# Fitting a minibinder to the exposed sheet of a histidine kinase

An exposed β-sheet offers a binder little to bury. At this site on a histidine kinase from Actinomycetota, small hydrophobic side chains lie among acidic residues and arginines, so a partner has to exclude water from a shallow surface while accommodating the charges and backbone groups around it. All the complexes described here were modelled, and every outcome is a prediction rather than a measurement.

The target, possibly a single domain of the kinase: MLTDRGLDAAVSGLAERCPVPVAVDIDVDPRPPGAIETAAYYVVAESLTNVGKHAGARSAAVEIHRDGPQLSIEVRDDGHGGASRTPGSGLEGLAQRVEALDGSLTIASPPGGPTIVRAELPCAS

The starting 65-residue minibinder: GYFRELNEEQWAKVYKAIREYEATMYEFGEVFKRYRENGEDPEEDAKKALKELKERYEERKKAAQ

Computed backbone of the complex, before any changes:
Amino acid sequence: MLTDRGLDAAVSGLAERCPVPVAVDIDVDPRPPGAIETAAYYVVAESLTNVGKHAGARSAAVEIHRDGPQLSIEVRDDGHGGASRTPGSGLEGLAQRVEALDGSLTIASPPGGPTIVRAELPCAS
Amino acid sequence: GYFRELNEEQWAKVYKAIREYEATMYEFGEVFKRYRENGEDPEEDAKKALKELKERYEERKKAAQ
């Protein structure tokens, strides 16, 4: 799916499987390199999994935008917050993968919410 | 996409308000988009959307009594 149809189709599929409503807004033209697309996909997948399992959220939103040489990914939920990068968590492992691609991943999750996962990935081509 | 139409401080106010009104970010987004269709100021349109969500909340509380 991802390799054939890009992030829009792949992320829309993730959103359809999420147990809460997910708004999706993706604008990634020109298409990012494959390794960057894969990393972005997993950021969204892991973030939406956490929405379904841990956040107490009733909705989420995903935005992915390419601004020249940078791809920005943001996933927000309206849950109760308090999330962090814990050892052994999927988001901690994903942060390491993002950083290996010279990107960054941050999480803002104050008590009472929201939870916001942001990733920046270099995608100059 | 509407994330970039409000800054972080404005979004913080939105999240606090939708929690208070027992609404969702998705509901806010749908109402906000409607006001954005003809609005010139995103912050004012967000305030209008929150007012509408507040009214819905008050109607639900009244109906539950």

## 1. T24→Y/M25→N

Binder T24, in the loop before helix 2, rested against target R58. Its neighbour M25 lay across target A60, A61, R76, D77 and D78, with backbone hydrogen bonds to S59 and D78.

The variant scored below the starting design and could not be placed reliably on the target. A short, polar asparagine may be a poor replacement for methionine on that patch, but the bulky tyrosine could also have been responsible.

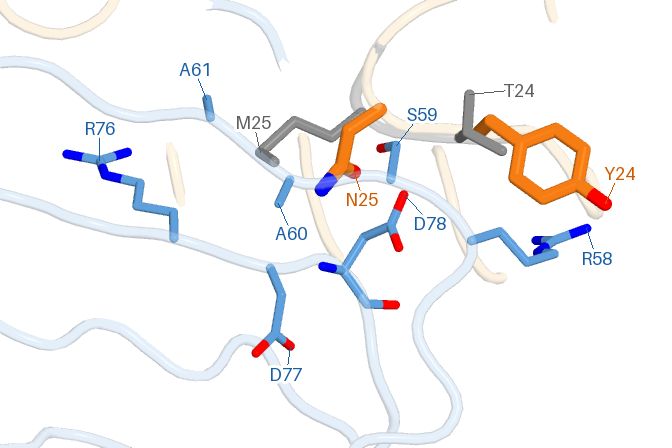
T24→Y/M25→N laid onto the earlier pose near target R58, A60, A61 and R76, with old side chains in gray, new ones in orange and target residues in blue. The close-ups each come from a single predicted structure, whose polar contacts are dashed; the description keeps to bonds found in a majority of the models.

## 2. N38→K

N38, on binder helix 2, had no lasting contact with the target. With lysine there, the design scored about level with the start, and the substitution was not kept. The lysine found no partner either, suggesting that its charge was too remote to matter.

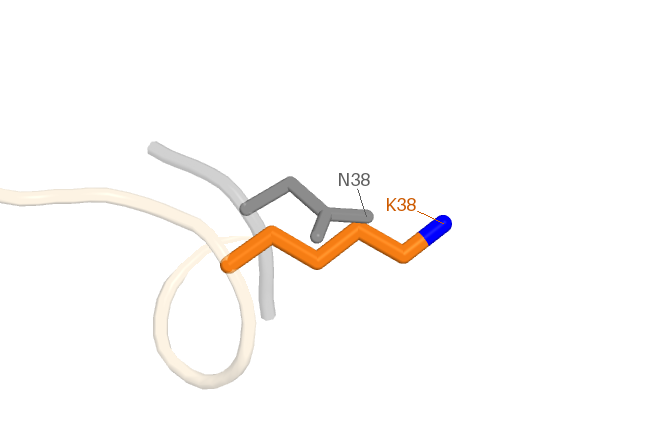
N38→K, with no target residue close enough to draw.

## 3. F3→A

In the binder's N-terminal loop, F3 leaned on target A61, E63, E74 and R76 and made a backbone hydrogen bond to E63. Alanine scored below the starting design. No dependable binding pose emerged, probably because a methyl group cannot cover the surface that the ring did.

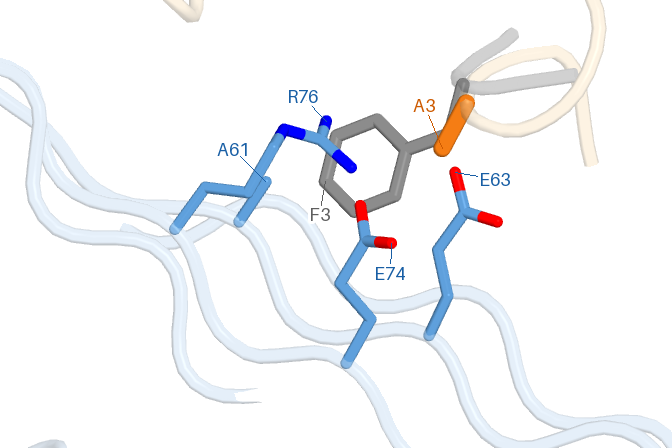
F3→A beside target A61, E63, E74 and R76.

## 4. F3→D/A23→K

This variant replaced the same ring along with binder A23, a loop residue with a backbone hydrogen bond to target R58. It scored below the start, and its position on the target was uncertain. Aspartate would bring negative charge close to target E63 and E74, a plausible penalty, although the lysine's effect cannot be separated out.

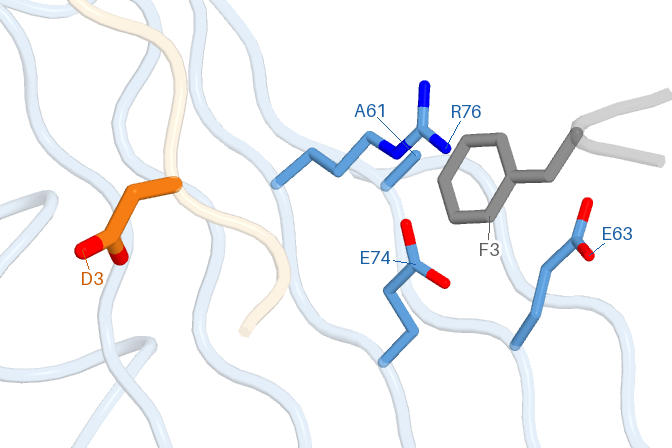
F3→D laid onto the earlier pose, near target A61, E63, E74 and R76.

## 5. F3→V

Valine next took the place of binder F3 against target A61 and its charged neighbours. The result fell below the starting design, again without a convincing pose. Hydrophobicity alone seemed insufficient here, as a short, β-branched side chain lacks the reach and flat face of phenylalanine.

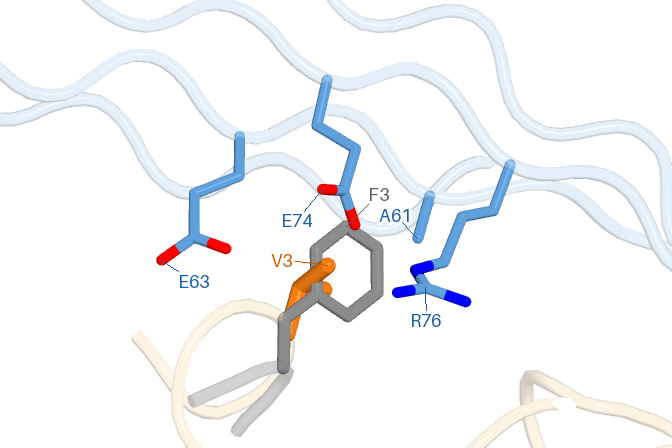
F3→V with target A61, E63, E74 and R76.

## 6. L6→I

Binder L6 sat in the N-terminal loop without a steady hold on the target. Isoleucine scored above the start, and this variant became the working design.

I6 made no regular contact itself, but the residues ahead of it shifted. Binder G1 moved its backbone hydrogen bond from target D25 to D27, and Y2 moved its own from E63 to D25. F3 gave up its bond to E63 and gained packing against target A23. Branching at the β-carbon may have biased the loop toward a better alignment with the target strand.

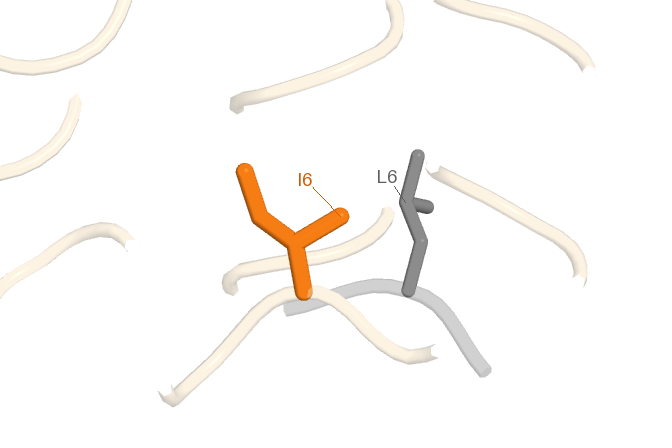
L6→I, with no target residue within drawing distance.

## 7. M25→L

In the working design, binder M25 touched target S59, A60, A61, R76, D77 and D78. Leucine scored above it and was carried forward.

L25 kept the backbone hydrogen bond to S59 and nestled against S59, A60, D77 and D78, while binder Y15 gained a hydrogen bond to the backbone of target D77. With fewer rotatable bonds than methionine, leucine may fill this patch at a lower entropic cost.

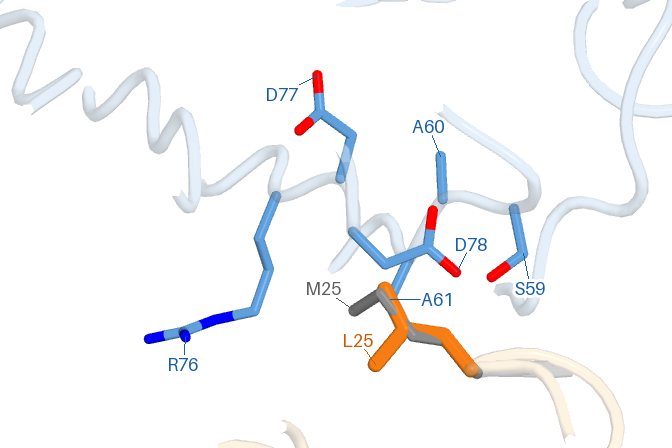
M25→L among target S59, A60, A61, R76, D77 and D78.

## 8. K33→R

K33, on binder helix 2, did not engage the target. Arginine scored about the same as the working design, so lysine stayed. The exchange preserved the charge and created no persistent contact.

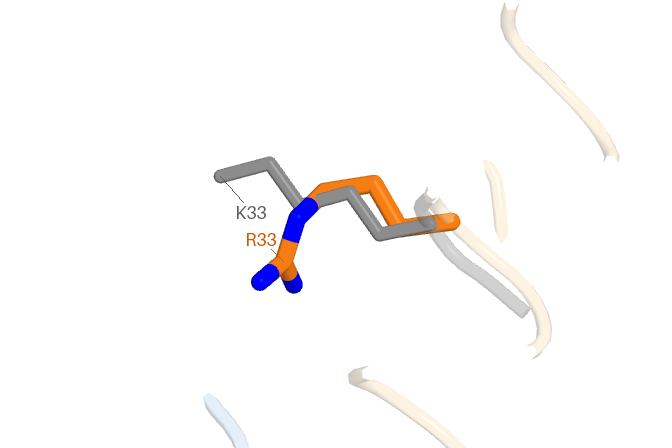
K33→R, with no target residue near enough to show.

## 9. G29→L

Binder G29 lay one helical turn beyond L25 and had no stable target contact. The leucine variant scored above the working design and replaced it.

The new side chain reached target A23. Binder F3 also picked up target V24, L25 gained a backbone hydrogen bond to D78, and T24 moved from S59 to R58. Binder I18 lost touch with target D78, and binder E8 no longer sat near the like-charged target E74. Leucine probably extended the hydrophobic cover over the sheet, and replacing glycine may also have steadied the helix.

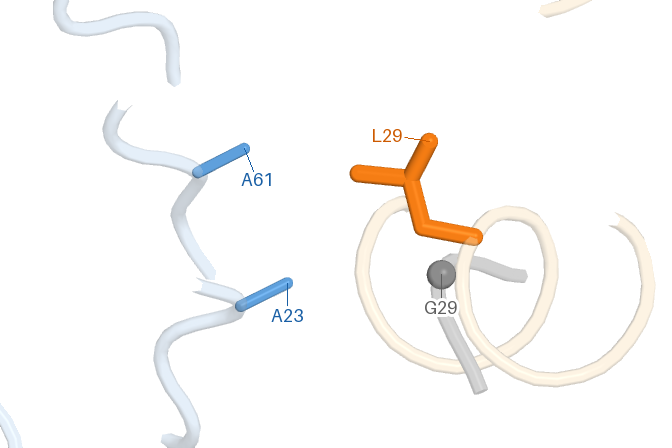
G29→L near target A23 and A61.

## 10. Y26→D/L29→A

On binder helix 2, Y26 covered target P21, V22 and A23 and made a backbone hydrogen bond to S59, while L29 also met A23. Changing both gave a variant that scored below the working design.

D26 held only P21, and A29 merely grazed A23. Several shifts that had accompanied L29 were reversed, and binder Y15 lost its bond to target D77. Both substitutions withdrew nonpolar surface from the same patch, so either could have contributed.

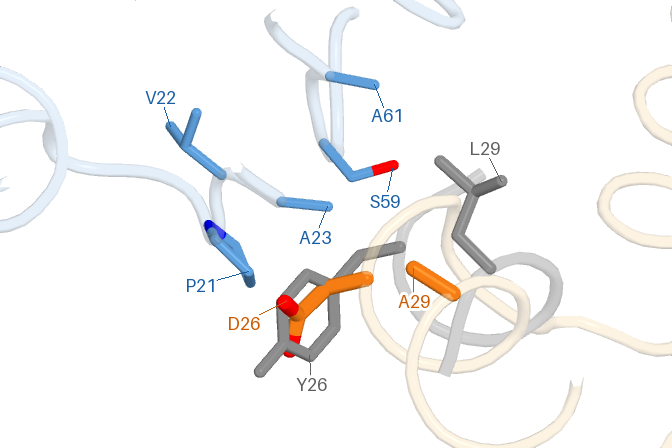
Y26→D/L29→A facing target P21, V22, A23, S59 and A61.

## 11. A46→F/K61→L

A46 and K61 belonged to binder helix 3, and neither had a regular partner on the target. Together the substitutions scored above the working design, and both were kept.

The new residues stayed off the interface too, so contacts do not explain the gain. Better packing within the binder is one possibility, but neither substitution was tested alone.

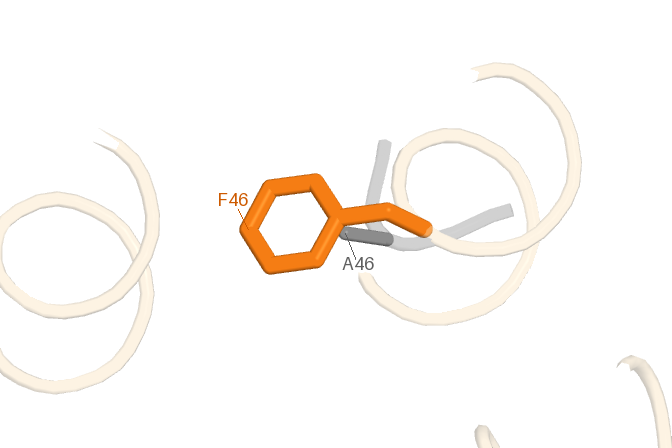
A46→F, with no target residue close enough to appear.

## 12. F3→R

By now binder F3 spanned target A23, V24, D25, A61, V62 and E63, with a backbone hydrogen bond to D25. Arginine scored far below the working design.

R3 lay against D25 and E63 and hydrogen-bonded to the backbone of V62, but abandoned A23, V24 and A61. Binder R4 also lost its packing against E63. Although the flanking acids might seem to invite a positive charge, covering the nonpolar surface between them apparently mattered more.

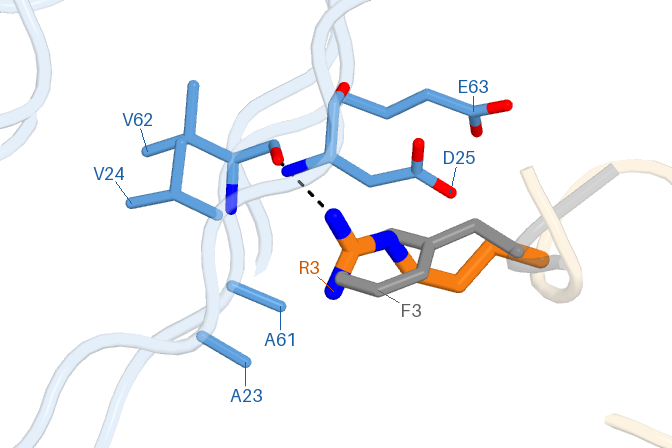
F3→R over target A23, V24, D25, A61, V62 and E63.

## 13. Y26→S

Here binder Y26, the ring over target P21, V22 and A23, was changed alone. Serine scored below the working design.

It retained P21 and the backbone hydrogen bond to target S59 but no longer reached V22 or A23. A new salt bridge between binder R4 and target E63 did not make up the difference, which points to the ring's packing as the valuable feature.

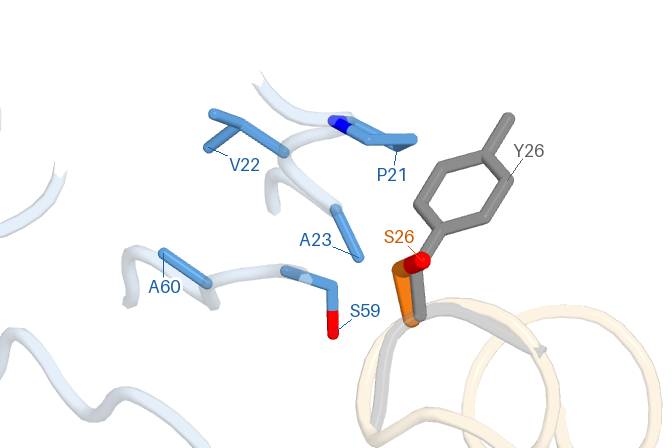
Y26→S beside target P21, V22, A23, S59 and A60.

## 14. K13→E/Y26→H

Binder K13, on helix 1, had no consistent target contact, whereas Y26 lay on the stretch from target P21 to A23. The pair scored below the working design.

Histidine kept the same partners as tyrosine, including S59, and E13 gained none, so the contacts leave the drop unexplained. A smaller, more polar ring may cover the patch less well, or the charge reversal may have affected helix 1.

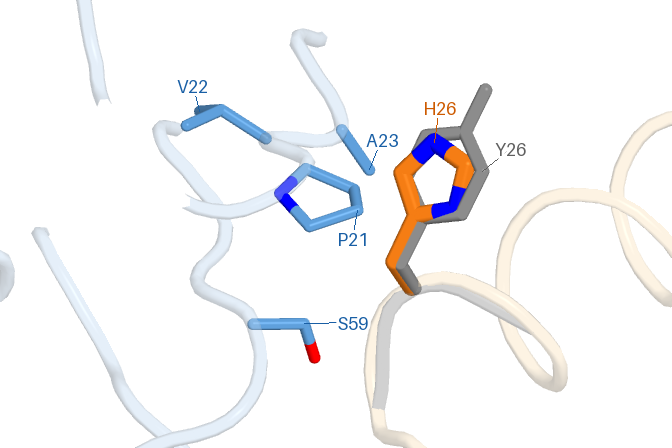
Y26→H with target P21, V22, A23 and S59.

## 15. K33→R

This substitution recurred in a binder that now carried L29, F46 and L61, with K33 still clear of the target. It scored roughly level with the working design and was not adopted. Once more, arginine found nothing to hold.

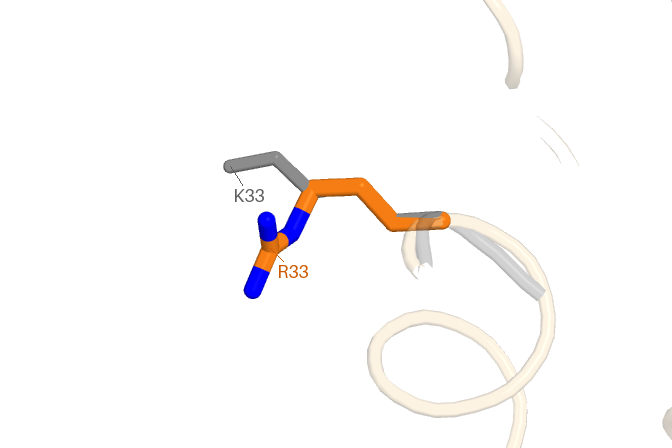
K33→R, without any target residue in drawing range.

## 16. W11→T/E30→S

W11, on binder helix 1, lay against target R76, and E30, on helix 2, only brushed target A23. This variant scored far below the working design.

T11 formed a hydrogen bond to R76, while S30 had no steady partner. The N-terminal loop also rearranged: binder G1 bonded to target E63, and F3 moved onto R76, losing A23, V24 and its backbone bond to D25. An indole can offer arginine broad packing and a cation–π interaction, so its removal is the likelier cause, though the two substitutions were not separated.

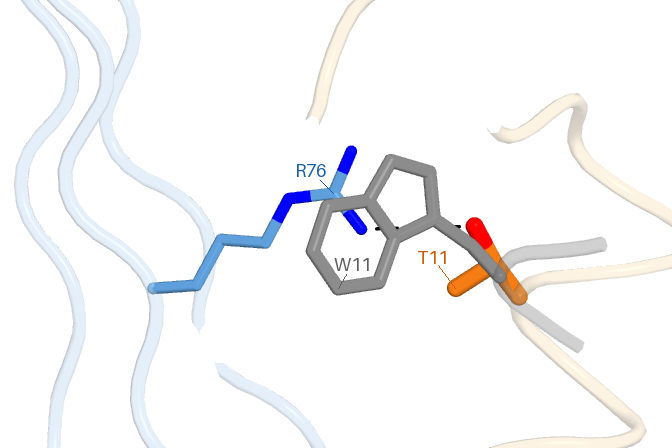
W11→T next to target R76.

## 17. E40→Y

Binder E40 occupied the loop after helix 2, away from the interface. Tyrosine scored on a par with the working design and was left out. It made no lasting contact, so the added ring presumably had nothing on the target to cover.

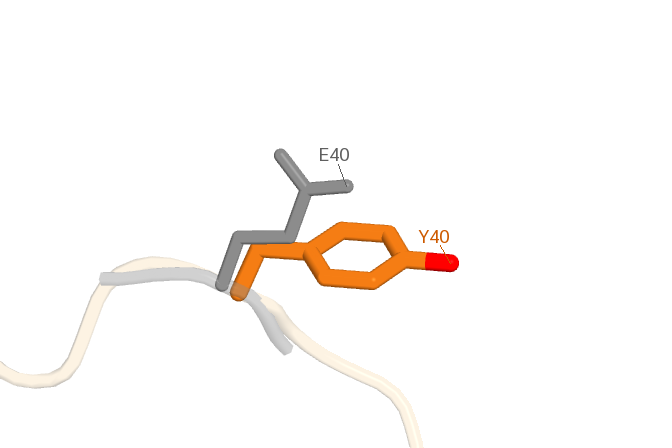
E40→Y, with no target residue nearby to draw.

## 18. N38→E

Binder N38, still without a target partner, was changed to glutamate. The variant scored about even with the working design, which was retained. E38 also stayed out of contact, and taken with the earlier lysine, this suggests a position indifferent to the sign of its charge.

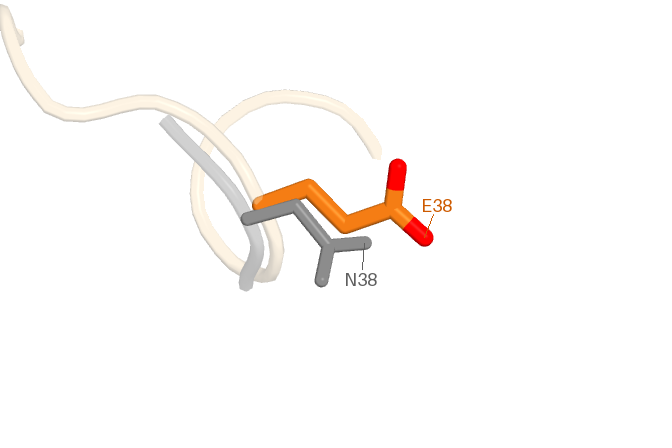
N38→E, with no target residue close enough to include.

## The final design and what the target favors

The best design came from variant 11 and carried L6→I/M25→L/G29→L/A46→F/K61→L. It scored far above the start, with a confidently predicted interface.

Its sequence: GYFREINEEQWAKVYKAIREYEATLYEFLEVFKRYRENGEDPEEDFKKALKELKERYEERLKAAQ

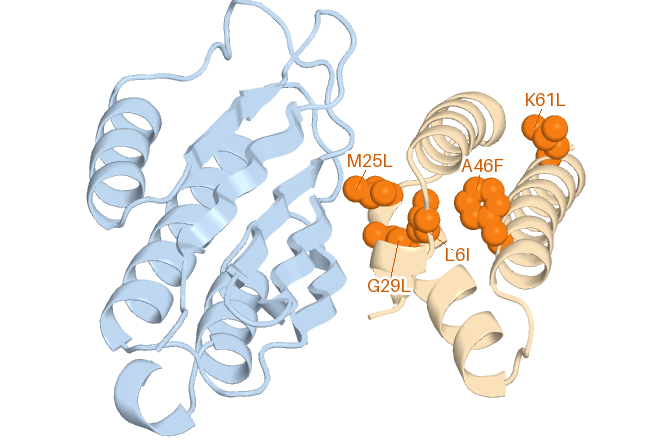
The whole final complex, with the target in pale blue, the binder in pale orange and side chains that differ from the start as orange spheres.

The predictions favor a binder that covers the sheet's small nonpolar residues with substantial hydrophobic side chains. That means phenylalanine at binder position 3 across the strands bearing target A23 and A61, leucine at 25 between target A60 and D78, tyrosine at 26 over target P21 to A23, and leucine at 29 against target A23. Backbone hydrogen bonds to target D25, R58, S59 and D78 frame this packing. On helix 1, tryptophan at 11 probably deserves to stay against target R76. Binder E8 pairs with target R118 and binder Y15 bonds to the D77 backbone, although neither was varied.

Away from direct contact, the models favor isoleucine at 6 and the F46/L61 pair, and were indifferent to the substitutions tried at 33, 38 and 40. They argue against small or charged residues at position 3, against shrinking the ring at 26, and more generally against trading broad aromatic packing for an isolated polar contact.